The starting design is a 72-residue minibinder of three helices, set against a late embryogenesis abundant protein from Syntrophus. Its third helix lies across the target's helices and reaches a loop near the end of the target chain. The first helix also meets that loop, while the second makes little contact.

Target: MKNARLLLVLWLIFWGLFACSHQQMIRKPEFIKISEVELLDINKENVTLRVRTLFHNPNPFGCSVENTTFNTYIDGQPLGASRIQGTLNIKGNENFELLLDSRLLLASLPKVLFSIFQKPNVEVEVIGQTILVTALSNMTFSFHPKSRVAVKNRMKNMIRTKILSRLTESRSISFPFSVSGQ

Starting design: SEDERITRNLIRMFEAALAVAKEQFKPSFRIIISNLKKALQSLEDGDDDAATMPLTDALINKSALEDRIAAQ

Modelled complex:
């Protein structure tokens, strides 16, 4: 009968709409922890610090992370506004890590180091946002992770070693001899 | 320690450079040397963490001095 076929079509349309509605719910990444703060580089004018921030993609599908902007604070000291260029591809139901690099003036380093070298832990706070790109749509993901991060002796030793290395270099000062001995 | 050895060598190097530096730059060399000596004292006392701030201050002053010398 014509009414039975119509009901079947409407039933199929209903289930299709229900399925599409469920697929349109993109779930935000879940903050797990701030795993590490690293010193990447010291040069004549700048210092680069990396904050590793771990998240989980709770969606069963993959996405990409684009256009990340953020501000980082260590014990309330601002590292400045920064952004990540490029794209990070993330698999479904997988943990992923944002590498948040902040570039500071060398003259600003003492304030940051004071906190790091005075405490076994520092409070790291990140305020930022990124764009999650999926096959269905894009979503702005805002994040505000905050946690205490252990300051490892290895990190302290690496900082001192880099500072000593930069002290031995010469750009415009004449030394009668080199500190480097092999 | 290795850090002690390097710091002693740095002091010797900067003192030699101070001796031949133009008068306008001597105060900057003295500041660098003073900070290196503070750092060495901390390293000799076994307080490696306390050496980092004087070393950082020495580096900042060295970078500024290098810029001044290059600009002349």
């Amino acid at each position: 009968m014509k009414n039975a076929r119509l009901l079947l079509v409407l039933w199929l349309i209903f289930w299709g709409l229900f399925a599409c509605s469920h697929q349109q719910m993109i779930r935000k990444p879940e903050f797990i922890k701030i795993s590490e703060v690293e010193l990447l580089d010291i040069n004549k004018e700048n210092v680069t610090l990396r904050v590793r921030t771990l998240f989980h993609n709770p969606n069963p599908f993959g996405c990409s992370v684009e256009n990340t902007t953020f501000n980082t604070y260590i014990d309330g000291q601002p590292l400045g506004a920064s952004r990540i260029q490029g794209t990070l591809n993330i698999k479904g139901n997988e943990n992923f890590e944002l590498l948040l690099d902040s570039r500071l003036l060398l003259a600003s380093l003492p304030k940051v180091l004071f906190s790091i070298f005075q405490k076994p832990n520092v409070e790291v706070e990140v305020i930022g946002q990124t764009i999650l790109v999926t096959a269905l749509s894009n979503m702005t993901f805002s994040f505000h992770p905050k946690s205490r991060v252990a300051v490892k002796n290895r990190m302290k030793n690496m900082i001192r070693t880099k500072i000593l290395s930069r002290l031995t270099e010469s750009r415009s000062i004449s030394f009668p001899f080199s500190v480097s001995g092999q | 320690s290795e850090d002690e050895r390097i710091t002693r060598n740095l002091i010797r190097m900067f003192e030699a450079a101070l001796a031949v530096a133009k008068e306008q730059f001597k105060p900057s060399f003295r500041i660098i040397i003073s900070n290196l000596k503070k750092a060495l004292q901390s390293l000799e006392d076994g307080d490696d963490d306390a050496a980092t701030m004087p070393l950082t201050d020495a580096l900042i002053n060295k970078s500024a001095l290098e810029d001044r010398i290059a600009a002349q």

All structures and effects on binding here are computed, not measured. Each step makes one replacement in the binder and compares the result with the working design, the best one so far.

## Step 1: Glu66

Problem: Glu66 forms a salt bridge with target Arg171, hydrogen-bonds to the backbone there and to Ser172, and touches Ile173. Is the binder improved by p.Glu66Ile?

Solution: It appears not; predicted binding worsens. Isoleucine touches only target Ser172, and binder Met13 and Phe14 lose target Phe175. The lost carboxylate probably helped hold this loop in place. Glu66 stays.

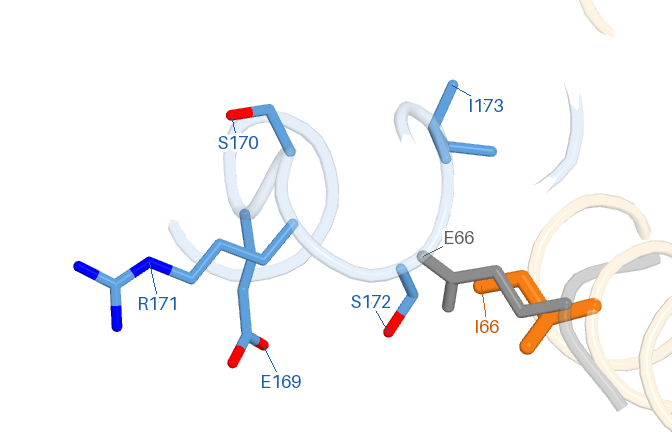
p.Glu66Ile beside target Arg171, Ser172 and Ile173, with the old side chain gray, the new one orange and target residues blue. Each close-up shows one of several predicted models, with close polar atoms joined by dashes; the text counts only contacts that most of the models share.

## Step 2: Phe14

Problem: Phe14 rests against target Phe175. Is p.Phe14Val predicted to be affinity-enhancing, affinity-reducing or neutral?

Solution: Neutral. Valine makes no lasting target contact, and binder Met13 and Ala17 also lose Phe175, so this packing seems dispensable. The working design keeps Phe14.

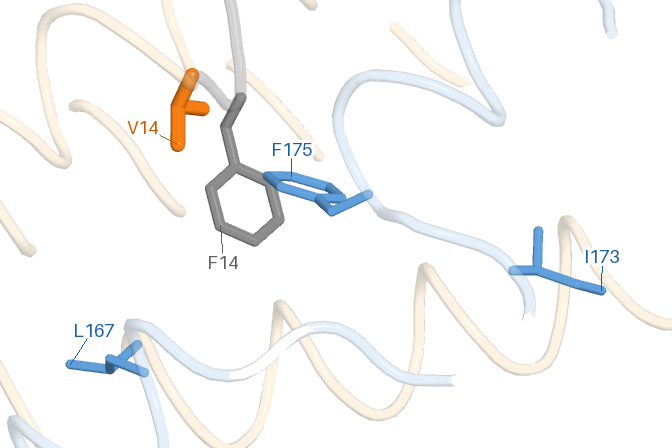
p.Phe14Val with target Leu167, Ile173 and Phe175.

## Step 3: Phe29

Problem: Phe29, in the second helix, touches target Ile173. Does p.Phe29Leu compromise recognition of the target?

Solution: Yes, predicted recognition suffers. Leucine loses steady contact with the target, although binder Ile69 picks up Ile173. The smaller side chain may fill this space less well than a ring. Phe29 stays.

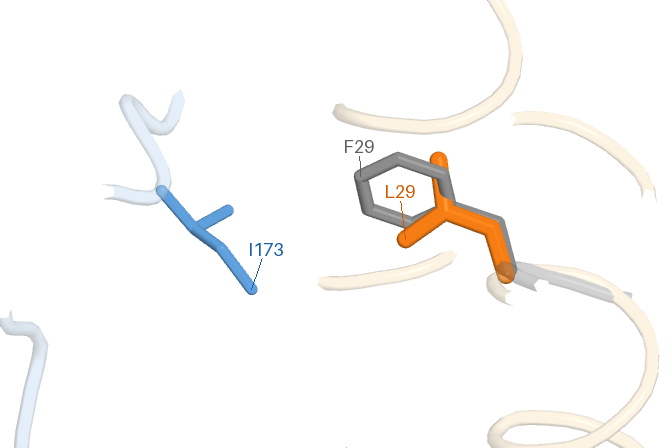
p.Phe29Leu near target Ile173.

## Step 4: Asp48

Problem: Asp48 meets target Arg160 through packing, a salt bridge and a backbone hydrogen bond. How does p.Asp48Glu alter the interaction?

Solution: It leaves the modelled interaction essentially unaltered. Glutamate loses the hydrogen bond but keeps the packing and salt bridge, suggesting that either acid suits Arg160. Asp48 is retained.

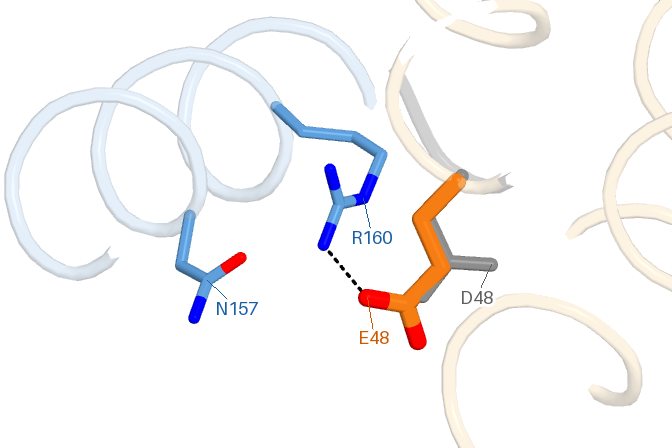
p.Asp48Glu with target Asn157 and Arg160.

## Step 5: Phe29

Problem: With Phe29 still against target Ile173, is p.Phe29Tyr likely to strengthen binding?

Solution: No, it is predicted to be neutral. Tyrosine preserves the contact. Together with the leucine result, this suggests that the ring's size and shape matter, while a hydroxyl adds little. Phe29 remains.

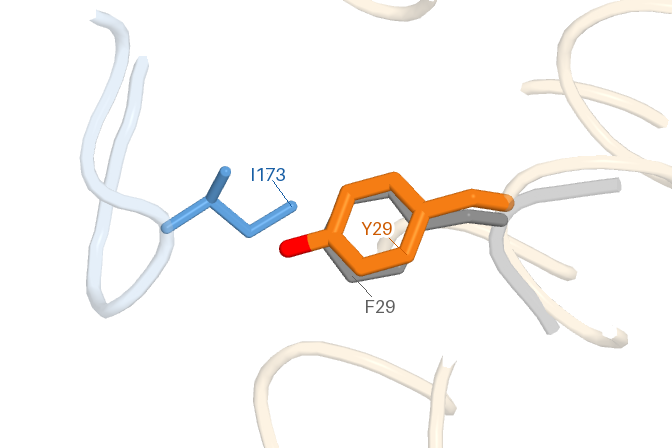
p.Phe29Tyr near target Ile173.

## Step 6: Leu43

Problem: Leu43, in the second helix, only grazes target Arg160. Does p.Leu43Glu strengthen the binder's hold?

Solution: No, predicted binding gets much weaker. The variant cannot be placed reliably on the target, so contacts offer no explanation. Leucine may support packing between the binder's own helices, where a charge would be costly. Leu43 stays.

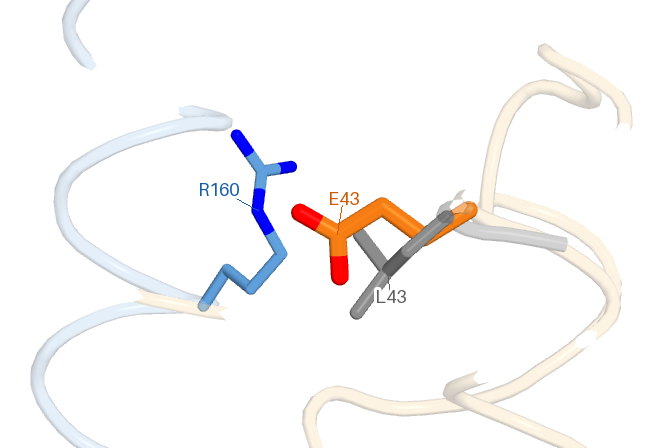
p.Leu43Glu laid onto the earlier design's pose, near target Arg160.

## Step 7: Ile6

Problem: Ile6, in the first helix, leans on target Leu164. Is the binder improved by p.Ile6Lys?

Solution: It appears not; predicted binding hardly changes. Lysine finds no stable partner on the target, implying that the original contact contributes little. The replacement is dropped.

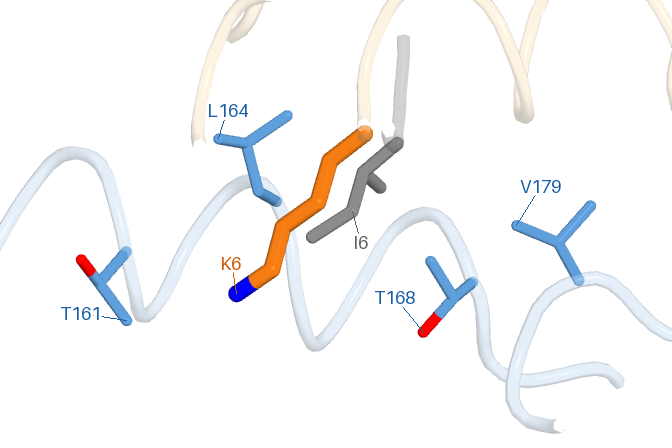
p.Ile6Lys with target Thr161, Leu164, Thr168 and Val179.

## Step 8: Ala58

Problem: Ala58, in the third helix, just brushes target Leu167. Is p.Ala58Ile expected to enhance affinity, reduce it or be neutral?

Solution: It sharply reduces predicted affinity. No dependable binding arrangement emerges, leaving the cause uncertain. A bulky, branched side chain may crowd a space that fits only a methyl group. Ala58 stays.

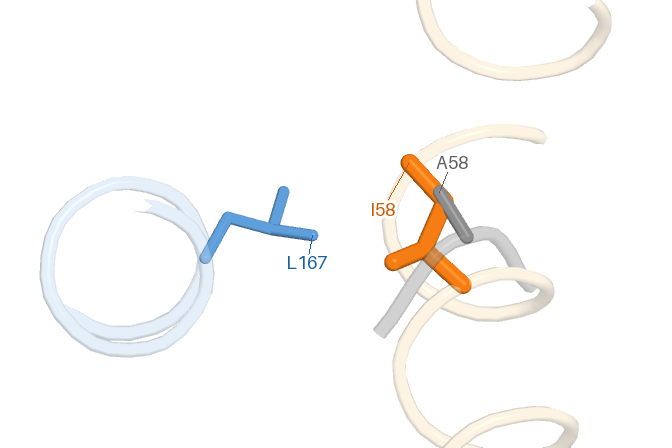
p.Ala58Ile laid onto the earlier design's pose, beside target Leu167.

## Step 9: Leu55

Problem: Leu55 nestles against target Arg160, Leu164 and Leu167. Does p.Leu55Phe compromise recognition?

Solution: No, modelled recognition is unaffected. Phenylalanine touches the same residues, so this largely nonpolar patch seems to accept a larger hydrophobic group without rewarding it. Leu55 is kept.

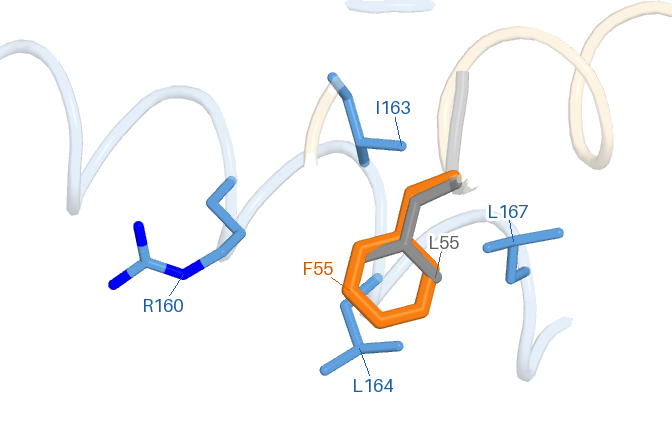
p.Leu55Phe among target Arg160, Ile163, Leu164 and Leu167.

## Step 10: Asp57

Problem: Asp57 makes only glancing contact with target Pro110. How does p.Asp57Phe alter the interaction?

Solution: The predicted interaction is enhanced. Phenylalanine settles against Pro110, and binder Met53 gains target Phe114. An aromatic face probably suits proline's nonpolar ring better than a carboxylate does. Phe57 joins the working design.

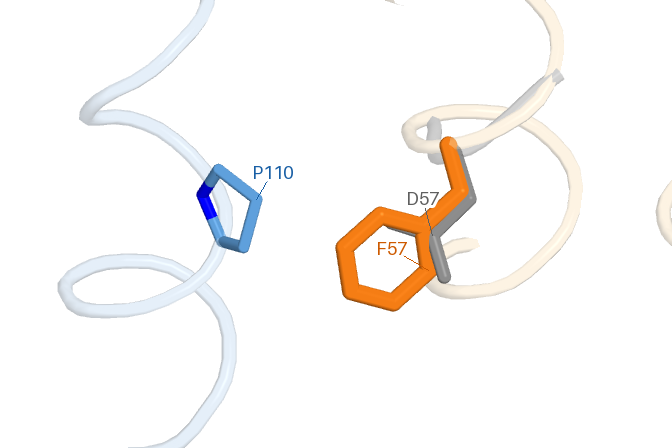
p.Asp57Phe beside target Pro110.

## Step 11: Ala16

Problem: Ala16 touches Pro176 in the target's loop. Is p.Ala16Arg likely to strengthen binding?

Solution: No, the prediction is neutral. Arginine keeps Pro176 and reaches target Phe177 but forms no salt bridge. Extra contact with this part of the loop apparently adds little. Ala16 remains.

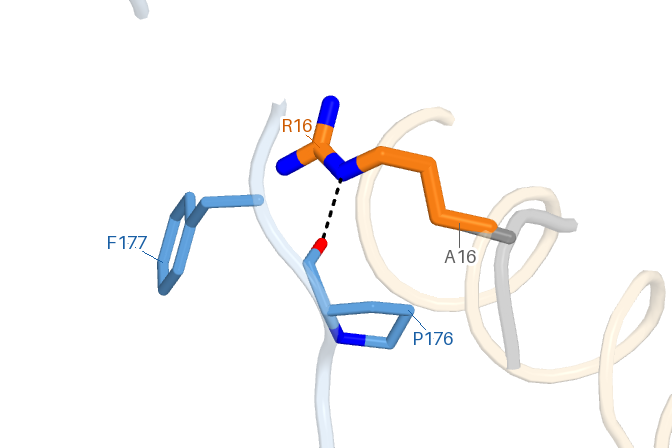
p.Ala16Arg with target Pro176 and Phe177.

## Step 12: Met13

Problem: In the working design, Met13 lies against target Phe175 and Val179. Does p.Met13Arg strengthen the binder's hold?

Solution: No, computed binding stays roughly where it was. Arginine keeps Phe175, loses Val179 and hydrogen-bonds to the backbone of target Thr168. The gain and loss may cancel. Met13 is retained.

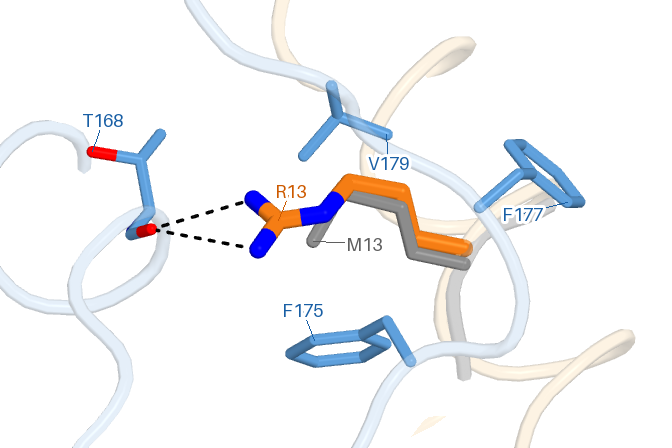
p.Met13Arg with target Thr168, Phe175, Phe177 and Val179.

## Step 13: Ile60

Problem: Ile60 covers target Leu106, Ala107 and Pro110. Is the binder improved by p.Ile60Lys?

Solution: It appears not; predicted binding worsens greatly. Lysine keeps only Ala107. The likely cost is lost hydrophobic packing, compounded by a charge with no partner on this nonpolar surface. Ile60 stays.

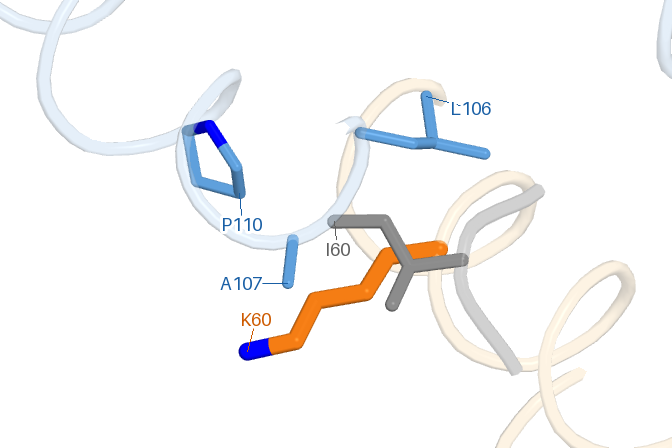
p.Ile60Lys beside target Leu106, Ala107 and Pro110.

## Step 14: Ala17

Problem: Ala17 sits against target Phe175. Is p.Ala17Asp predicted to be affinity-enhancing, affinity-reducing or neutral?

Solution: Neutral. Aspartate forms a salt bridge with target Arg171 and touches Phe177, while binder Met13, Ala16 and Phe29 lose target Phe175, Pro176 and Ile173, respectively. The loop seems to trade one set of contacts for a comparable one. Ala17 is kept.

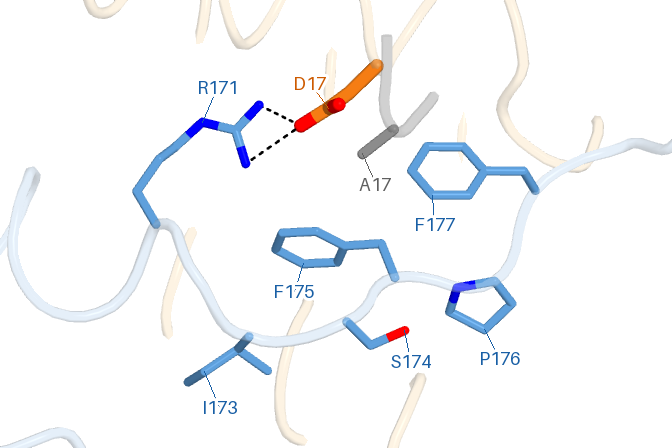
p.Ala17Asp with target Arg171, Ile173, Phe175, Pro176 and Phe177.

## Step 15: Leu59

Problem: Leu59 fits among target Leu106, Ile163, Arg166 and Leu167. Does p.Leu59Tyr compromise recognition?

Solution: No, predicted recognition improves. Tyrosine gives up Ile163 but keeps the others, extends to target Ile42, Asn43 and Lys44, and hydrogen-bonds to the Lys44 backbone. Its ring probably preserves the nonpolar packing while its hydroxyl reaches a polar partner, outweighing a few losses nearby. Tyr59 joins Phe57 in the working design.

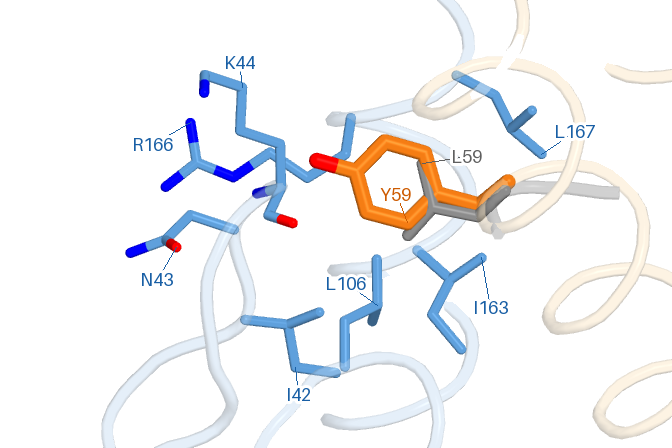
p.Leu59Tyr among target Ile42, Asn43, Lys44, Leu106, Arg166 and Leu167.

## Step 16: Leu55

Problem: Leu55 still contacts target Arg160, Leu164 and Leu167. How does p.Leu55Gln alter the interaction?

Solution: The predicted interaction is greatly diminished, and the variant's position on the target is too uncertain to assign contacts. Since phenylalanine is tolerated here, the likely problem is a polar amide in a hydrophobic site. Leu55 stays.

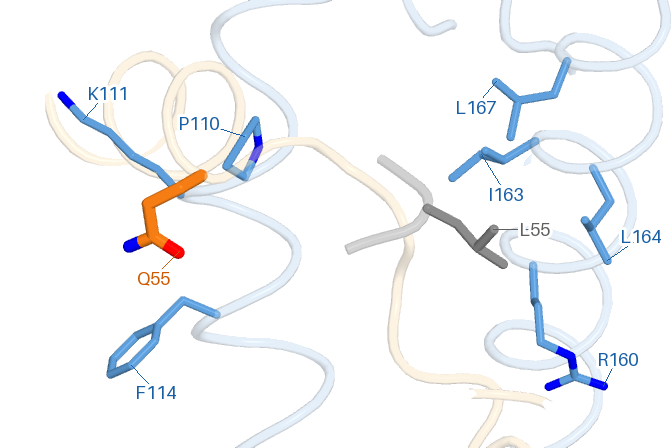
p.Leu55Gln laid onto the earlier design's pose, with target Arg160, Ile163, Leu164 and Leu167.

## Step 17: Val20

Problem: Val20 scarcely reaches target Pro176. Is p.Val20Trp likely to strengthen binding?

Solution: No, it is predicted to be neutral. Tryptophan also only skims Pro176, so its bulk apparently finds no useful surface. Val20 remains.

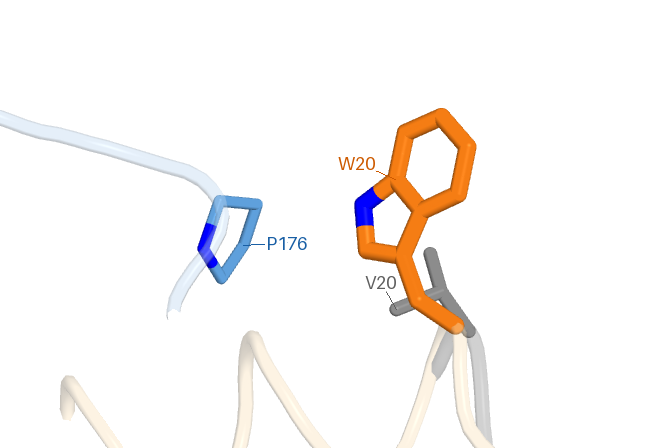
p.Val20Trp near target Pro176.

## What the target wants

The best design overall is p.Asp57Phe/p.Leu59Tyr. Its predicted binding is far better than that of the starting design, and its interface is modelled with confidence.

Final design: SEDERITRNLIRMFEAALAVAKEQFKPSFRIIISNLKKALQSLEDGDDDAATMPLTFAYINKSALEDRIAAQ

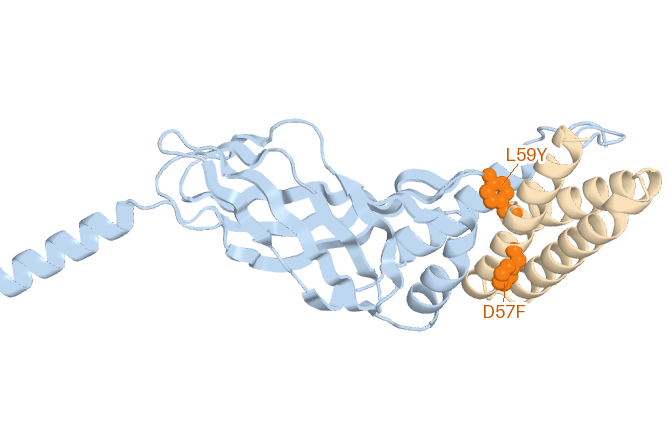
The final complex, with the target pale blue, the binder pale orange and the side chains that differ from the start as orange spheres.

The predictions favor an interface carried by the binder's third helix. They call for leucine or phenylalanine at binder position 55 against target Leu164 and Leu167, and a hydrophobic residue such as isoleucine at 60 over target Leu106 and Pro110. Phenylalanine suits 57 beside target Pro110, and tyrosine at 59 adds reach and a hydrogen bond to target Lys44. The target's loop is best served by glutamate at binder position 66, paired with target Arg171, and an aromatic ring at 29 near target Ile173. Either acid works at 48, while the first helix tolerates every replacement tried without gaining from any.

The predictions argue against a polar group at binder position 55, a positive charge at 60, and trading the acid at 66 or the ring at 29 for an aliphatic side chain. They also favor keeping Leu43 and the small Ala58: both hardly touch the target in the starting design, yet a charge at the first or branched bulk at the second is very costly.